Client: My target is a DUF1876 domain-containing protein: MRDVWIRTANRSLIRADKVTEISSSSRGSVHEETGYSVKVVAGDKAFTLIDNSDRVGTKAERLDHAGQMQDALLLAIDAASDAGPSTVISHEEDRERWMLTLASDLAGDFTPLRYTKN

My starting design is a 67-residue minibinder: MTKEEALELRDIVYRYYKGKIEVEELLKALEKHPEFNEEIEKYKKNEYTADVLLLKVAAKIYKVIAQ

Folding the sequences together gives this model.
Amino acid sequence: MRDVWIRTANRSLIRADKVTEISSSSRGSVHEETGYSVKVVAGDKAFTLIDNSDRVGTKAERLDHAGQMQDALLLAIDAASDAGPSTVISHEEDRERWMLTLASDLAGDFTPLRYTKN
Amino acid sequence: MTKEEALELRDIVYRYYKGKIEVEELLKALEKHPEFNEEIEKYKKNEYTADVLLLKVAAKIYKVIAQ
């Protein structure tokens, strides 16, 4: 089995097999009255995976959504592990879903953007 | 399915995740391949959400690509 990676909100990568805790909140980092967040602990450090500022709803509704994203992360990790090749799990804000990307595809995937491979 | 078909499906899955196509177009592509019939049926029966459908089919597609 190859490595499963998770893309954090600030674009860093952590290993999924180092995650020891997943947590969620009905508050985003910008506005405490909208949004939600999902965080993980890996290697004794906390990382934010989702920092949404836009979701509208009651606190209970936003917390329920955050919990669904938290549960979906577990399913994404399981699916990525079953796939076999190295993959990156990332949050797609427009779809509000976890995306699985083959690590081999990272170099050329951001249309219309260009960037230099190193 | 063939590896070439899996690579085409991977591109379609990425386009769906990026919001360039909707679930109906994704389903049209998946329905061409009987390997996904069970997952598609579970989605249509509301046993899978769209998220679970995507995870299951992506795992199968990526496994073929890696072979």

Where do they meet?

Consultant: Binder helix 1 lies against target strand residues, including Glu92, Arg97 and Met99, and reaches the helical Arg95 and Asp105. Binder helix 4 covers a largely nonpolar target patch that includes Leu75, Ala79, Ala83, Pro85, Leu100 and Leu102. All structures and binding effects here are computed predictions, not laboratory measurements.

Client: With the starting design as our template, does binder Ile21 to Val help or hurt?

Consultant: Neither, by prediction, so the template stays. This loop isoleucine only grazes target Arg95, while valine makes a backbone hydrogen bond to it. The extra carbon of isoleucine seems dispensable.

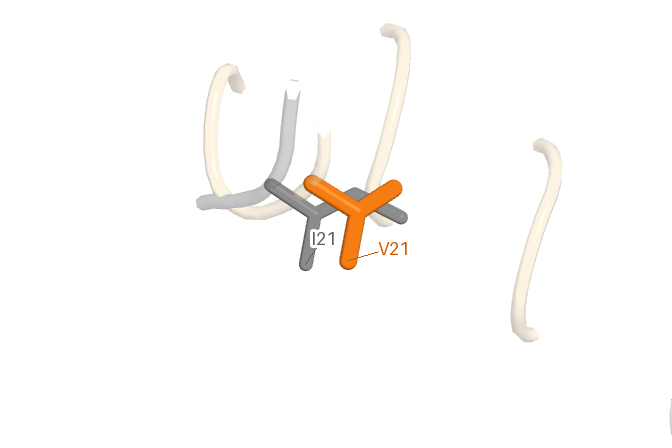
Ile21 to Val, with the old side chain gray and the new orange; target residues, blue in close-ups, are too distant to appear. These views use one predicted model apiece and draw its polar contacts as dashes; only those that persist from model to model count as bonds in the text.

Client: Compared with the template, does Lys18 to Ser improve binding?

Consultant: No, predicted binding declines sharply. On helix 1, Lys18 forms a salt bridge with target Glu92 and rests against Met99. The mutant cannot be placed reliably, perhaps because serine has neither the reach nor the charge.

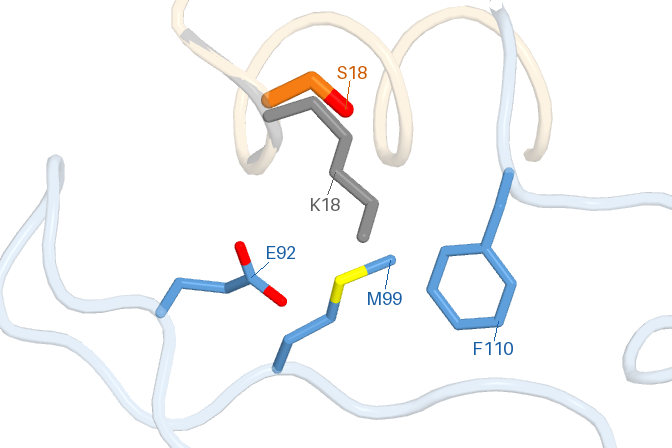
Lys18 to Ser, overlaid on the template's pose, with target Glu92, Met99 and Phe110.

Client: Is the mutant with Asp51 to Met and Ala66 to Tyr stronger or weaker?

Consultant: Much weaker, as modelled. On helix 4, Asp51 pairs with the positive charge of target Arg97, and Ala66 sits against Pro85. No dependable arrangement emerges for the mutant. Lost charge, added bulk or both could be responsible.

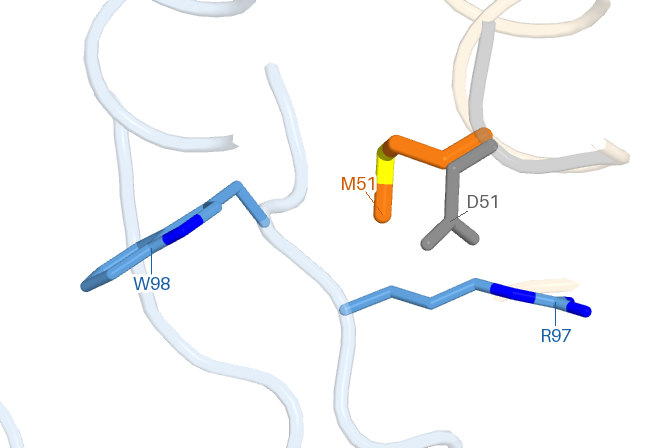
Asp51 to Met, overlaid on the template's pose, with target Arg97 and Trp98.

Client: Is Tyr14 to Lys with Tyr17 to His going to bind worse?

Consultant: Yes, far worse in the prediction. Tyr14, on helix 1, lies against target Met99, Thr101 and Asp105, and hydrogen bonds to Asp105 and the Leu102 backbone. Lysine offers only a salt bridge to Asp105. His17 keeps tyrosine's contact with Met99, but binder Lys18 loses Glu92 and Met99. The two mutations' effects cannot be separated.

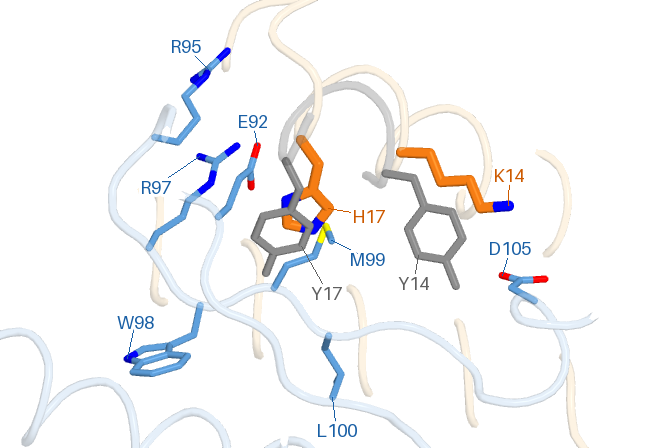
Tyr14 to Lys and Tyr17 to His, with target residues including Glu92, Met99 and Asp105.

Client: Should I prioritize Leu55 to Ala with Ala59 to Gly?

Consultant: No, expected binding falls steeply. On helix 4, Leu55 nestles among target Leu75, Ala76, Ala79 and Leu100, while Ala59 meets Ala79 and Ala83. The mutant finds no convincing placement. Both mutations remove nonpolar surface, and glycine may also loosen the helix.

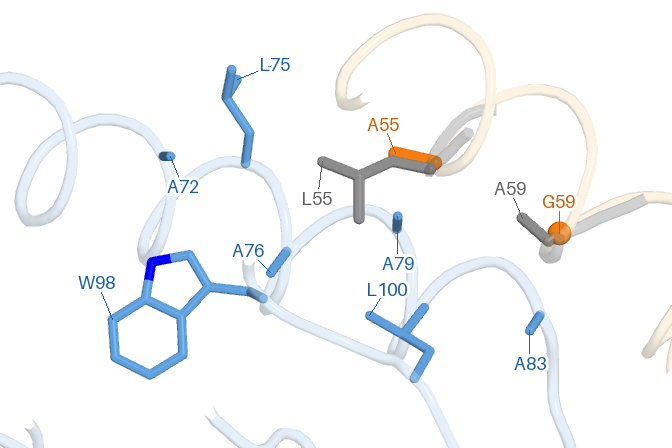
Leu55 to Ala and Ala59 to Gly, overlaid on the template's pose, near target Leu75, Ala79, Ala83 and Leu100.

Client: Does Tyr14 to His make this a weaker binder?

Consultant: Yes, it is predicted to be weaker. Histidine still touches target Met99 and Asp105, but loses Thr101 and the hydrogen bonds. The smaller ring probably cannot span the same partners.

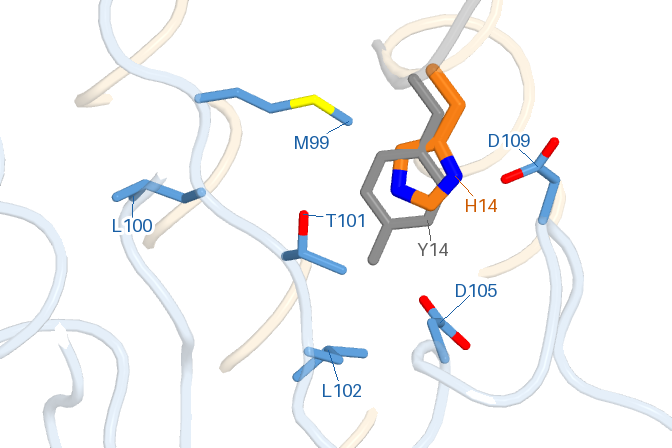
Tyr14 to His, near target Met99, Thr101, Leu102 and Asp105.

Client: Does Lys20 to Tyr help or hurt?

Consultant: Neither, as computed, so it is not kept. This loop lysine has no lasting target contact, and tyrosine merely brushes target Leu113 and Thr116, apparently too lightly to matter.

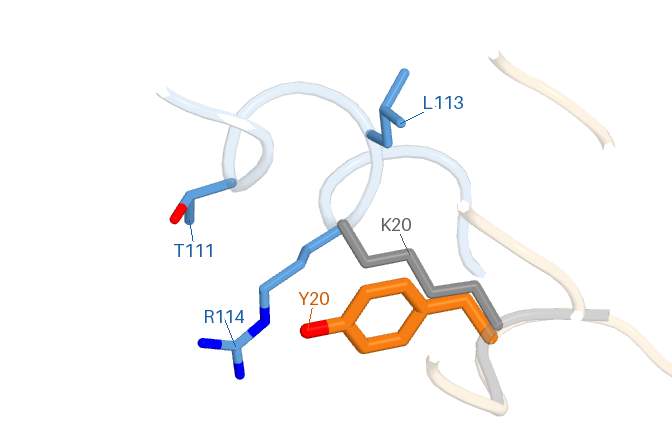
Lys20 to Tyr, with target Thr111, Leu113 and Arg114.

Client: Does Tyr14 to Met improve on the template?

Consultant: No, modelled binding declines. Methionine holds none of tyrosine's contacts steadily, and binder Lys18 again loses target Glu92 and Met99. A flexible nonpolar chain seems a poor substitute for a rigid ring with a hydroxyl.

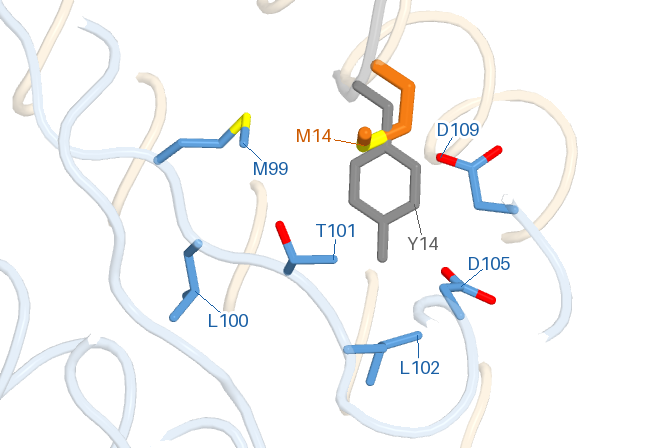
Tyr14 to Met, near target Met99, Thr101, Leu102 and Asp105.

Client: Is Tyr14 to Phe with Lys18 to Thr stronger or weaker?

Consultant: Far weaker, by prediction. The binder docks differently, with Phe14 against target Ala83 and Leu100, and Thr18 against Leu100. Removing the hydroxyl and the charge together may cost helix 1 the polar links that position it.

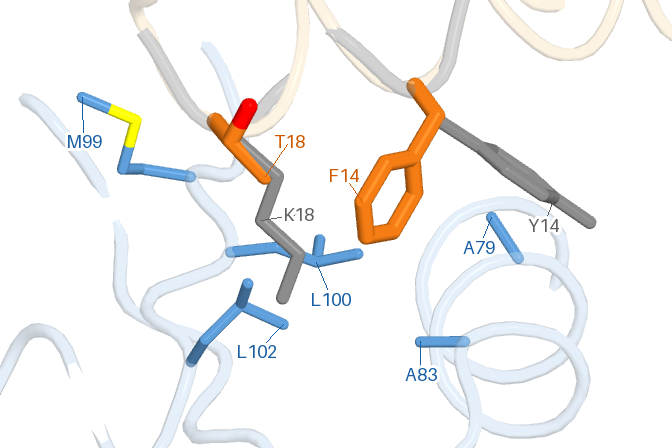
Tyr14 to Phe and Lys18 to Thr, with the template overlaid on the new pose, near target Ala83, Met99 and Leu100.

Client: Is Tyr17 to Ile going to bind worse?

Consultant: Yes, much worse, as modelled. Isoleucine retains target Met99 and adds a backbone hydrogen bond to Arg97, but the binder shifts: its Tyr14 leaves Met99, and its Lys18 loses the Glu92 salt bridge. A chain branching close to the backbone may fit poorly where a flat ring sits.

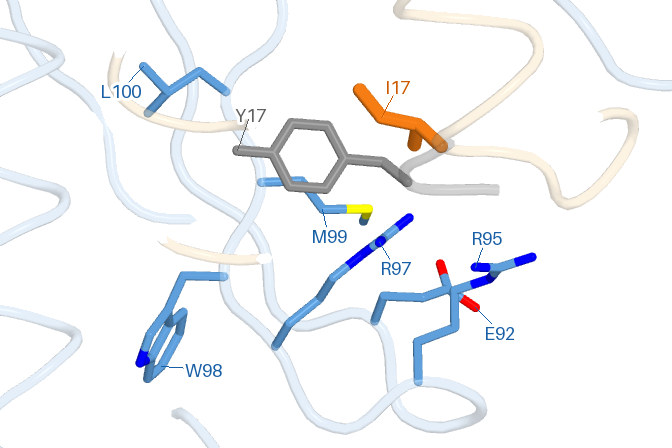
Tyr17 to Ile, near target Glu92, Arg97 and Met99.

Client: Should I prioritize Leu7 to Lys with Tyr62 to Phe?

Consultant: Yes, predicted binding rises, and this becomes the template. Position 7, on helix 1, has no persistent target contact either way. On helix 4, Tyr62 touches target Leu100 and Leu102 and hydrogen bonds to the Leu100 backbone. Phenylalanine gives up that bond but also reaches Ala83, Pro85, Thr87 and Thr101. The ring may settle better without its hydroxyl, though neither mutation is tested alone.

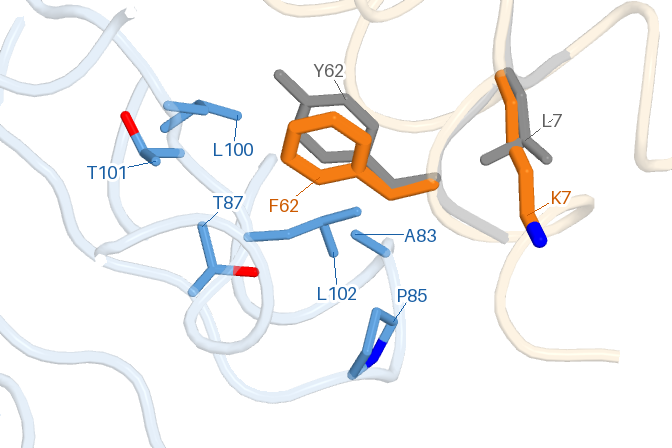
Tyr62 to Phe and Leu7 to Lys, with target residues including Ala83, Pro85, Thr87 and Leu102.

Client: Does Asp51 to Tyr with Phe62 to Leu weaken the binder?

Consultant: Yes, greatly, in the prediction. Tyr51 touches target Ala72, Leu75 and Arg97 and hydrogen bonds to the Ala72 backbone, but forfeits the Arg97 salt bridge. Leu62 keeps only Leu100 and Leu102. Either loss could outweigh the new contacts.

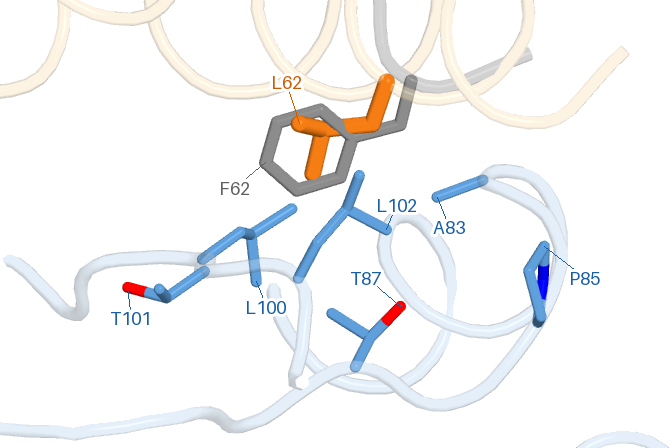
Phe62 to Leu, near target Pro85, Thr87, Leu100 and Leu102.

Client: Does Tyr16 to Ala help or hurt?

Consultant: It helps predicted binding and joins the template. Tyr16, on helix 1, hydrogen bonds with target Arg95 and Arg97, whereas alanine makes just a backbone hydrogen bond to Arg97. Binder Tyr17 gains one too, while binder Leu54 and Ala58 meet target Arg97 and Leu100, respectively. Removing the ring may let the binder sit closer, offsetting lost salt bridges from its Lys18 to Glu92 and its Glu22 to Arg95.

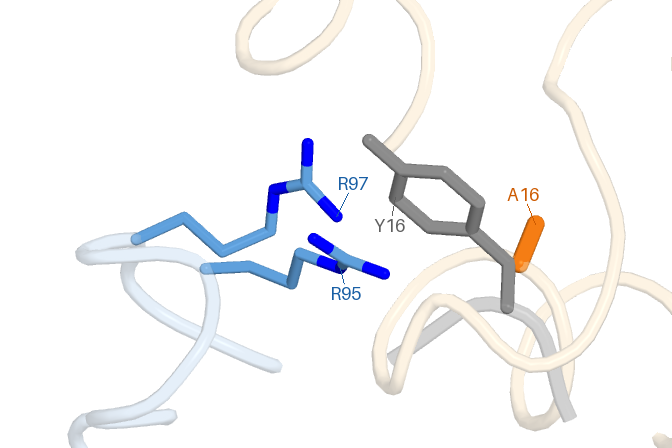
Tyr16 to Ala, with target Arg95 and Arg97.

Client: Against this template, does Lys18 to Ala with Asp51 to Lys improve binding?

Consultant: No, computed binding drops sharply. The mutant has no trustworthy docking position. Alanine presumably cannot reach target Glu92 and Met99 as Lys18 does, and Lys51 would put a positive charge beside target Arg97 in place of a salt bridge. Both may contribute.

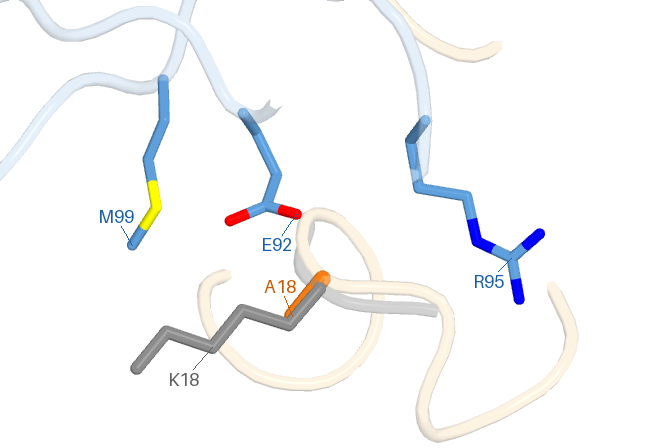
Lys18 to Ala, overlaid on the template's pose, with target Glu92, Arg95 and Met99.

Client: Is the Tyr17 to Phe mutant stronger or weaker?

Consultant: Stronger, by prediction, so it becomes the template. The backbone hydrogen bond to target Arg97 survives, while the packing moves from Arg97 and Met99 to Trp98, Met99 and Leu100. A ring without the hydroxyl probably suits this nonpolar stretch better.

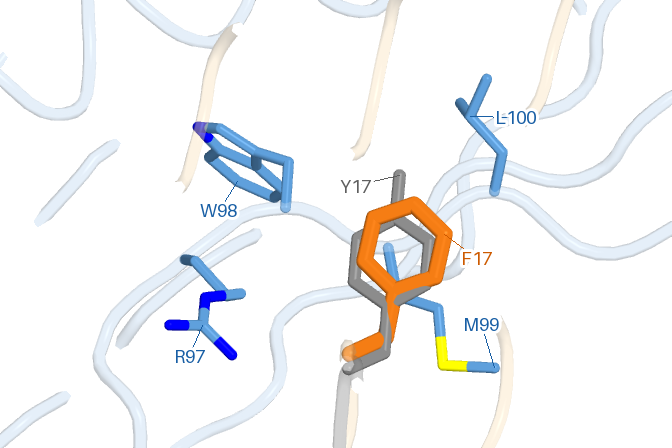
Tyr17 to Phe, with target Arg97, Trp98, Met99 and Leu100.

Client: Is Ala59 to Leu going to bind worse?

Consultant: Yes, it is expected to be far worse. Alanine fits against target Ala79 and Ala83, whereas leucine only skims Ala79 and Asp82, and the binder is displaced. The gap appears too narrow for it.

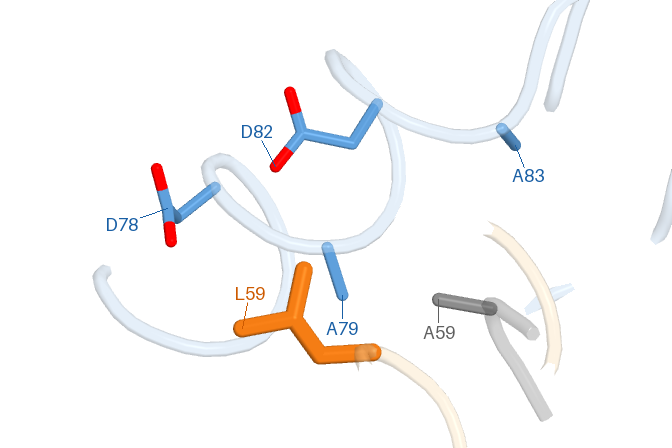
Ala59 to Leu, with target Asp78, Ala79, Asp82 and Ala83.

Client: Should I prioritize Leu55 to Glu?

Consultant: No, predicted binding falls a long way. Leucine lies against target Leu75, Ala76 and Leu100, and with glutamate the binder's placement becomes uncertain. Burying a charge among those nonpolar residues is likely costly.

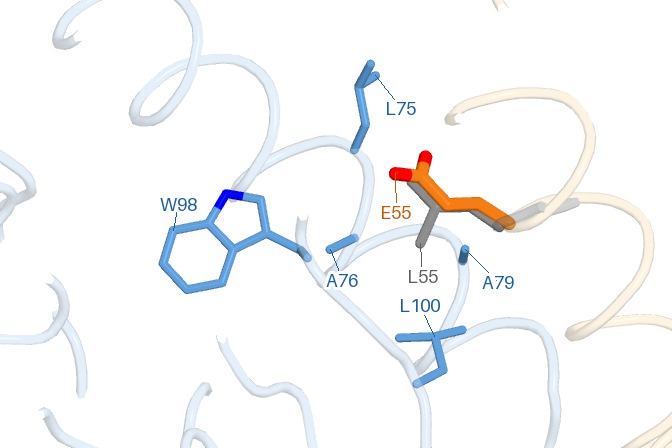
Leu55 to Glu, overlaid on the template's pose, near target Leu75, Ala76 and Leu100.

Client: Which design comes out best overall?

Consultant: The one carrying Leu7 to Lys, Tyr16 to Ala, Tyr17 to Phe and Tyr62 to Phe. Its interface is modelled with confidence, and its predicted binding is far better than the starting design's: MTKEEAKELRDIVYRAFKGKIEVEELLKALEKHPEFNEEIEKYKKNEYTADVLLLKVAAKIFKVIAQ

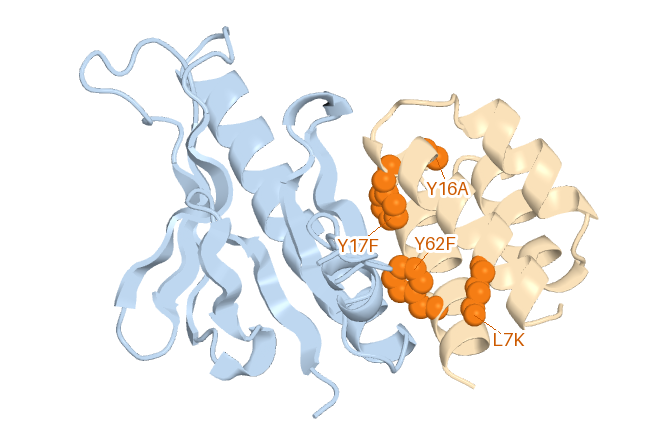
The final complex, with the target pale blue, the binder pale orange and the changed side chains as orange spheres.

Client: So what does this target want from a binder?

Consultant: On binder helix 1, the predictions favor Tyr14 for its hydrogen bonds to target Leu102 and Asp105, a small Ala16, a nonpolar ring at 17 and a long Lys18 against target Met99. Lys18's salt bridge appears expendable, since the best design lacks it.

On helix 4, they favor nonpolar Leu55 and small Ala59. They also favor Asp51 opposite target Arg97 and Phe62 between target Pro85 and Leu102, although that evidence comes from paired mutations.

They argue against replacing Tyr14, putting isoleucine at 17, shortening Lys18, placing an acid at 55 or adding bulk at 59. The loop mutations at 20 and 21 make little predicted difference.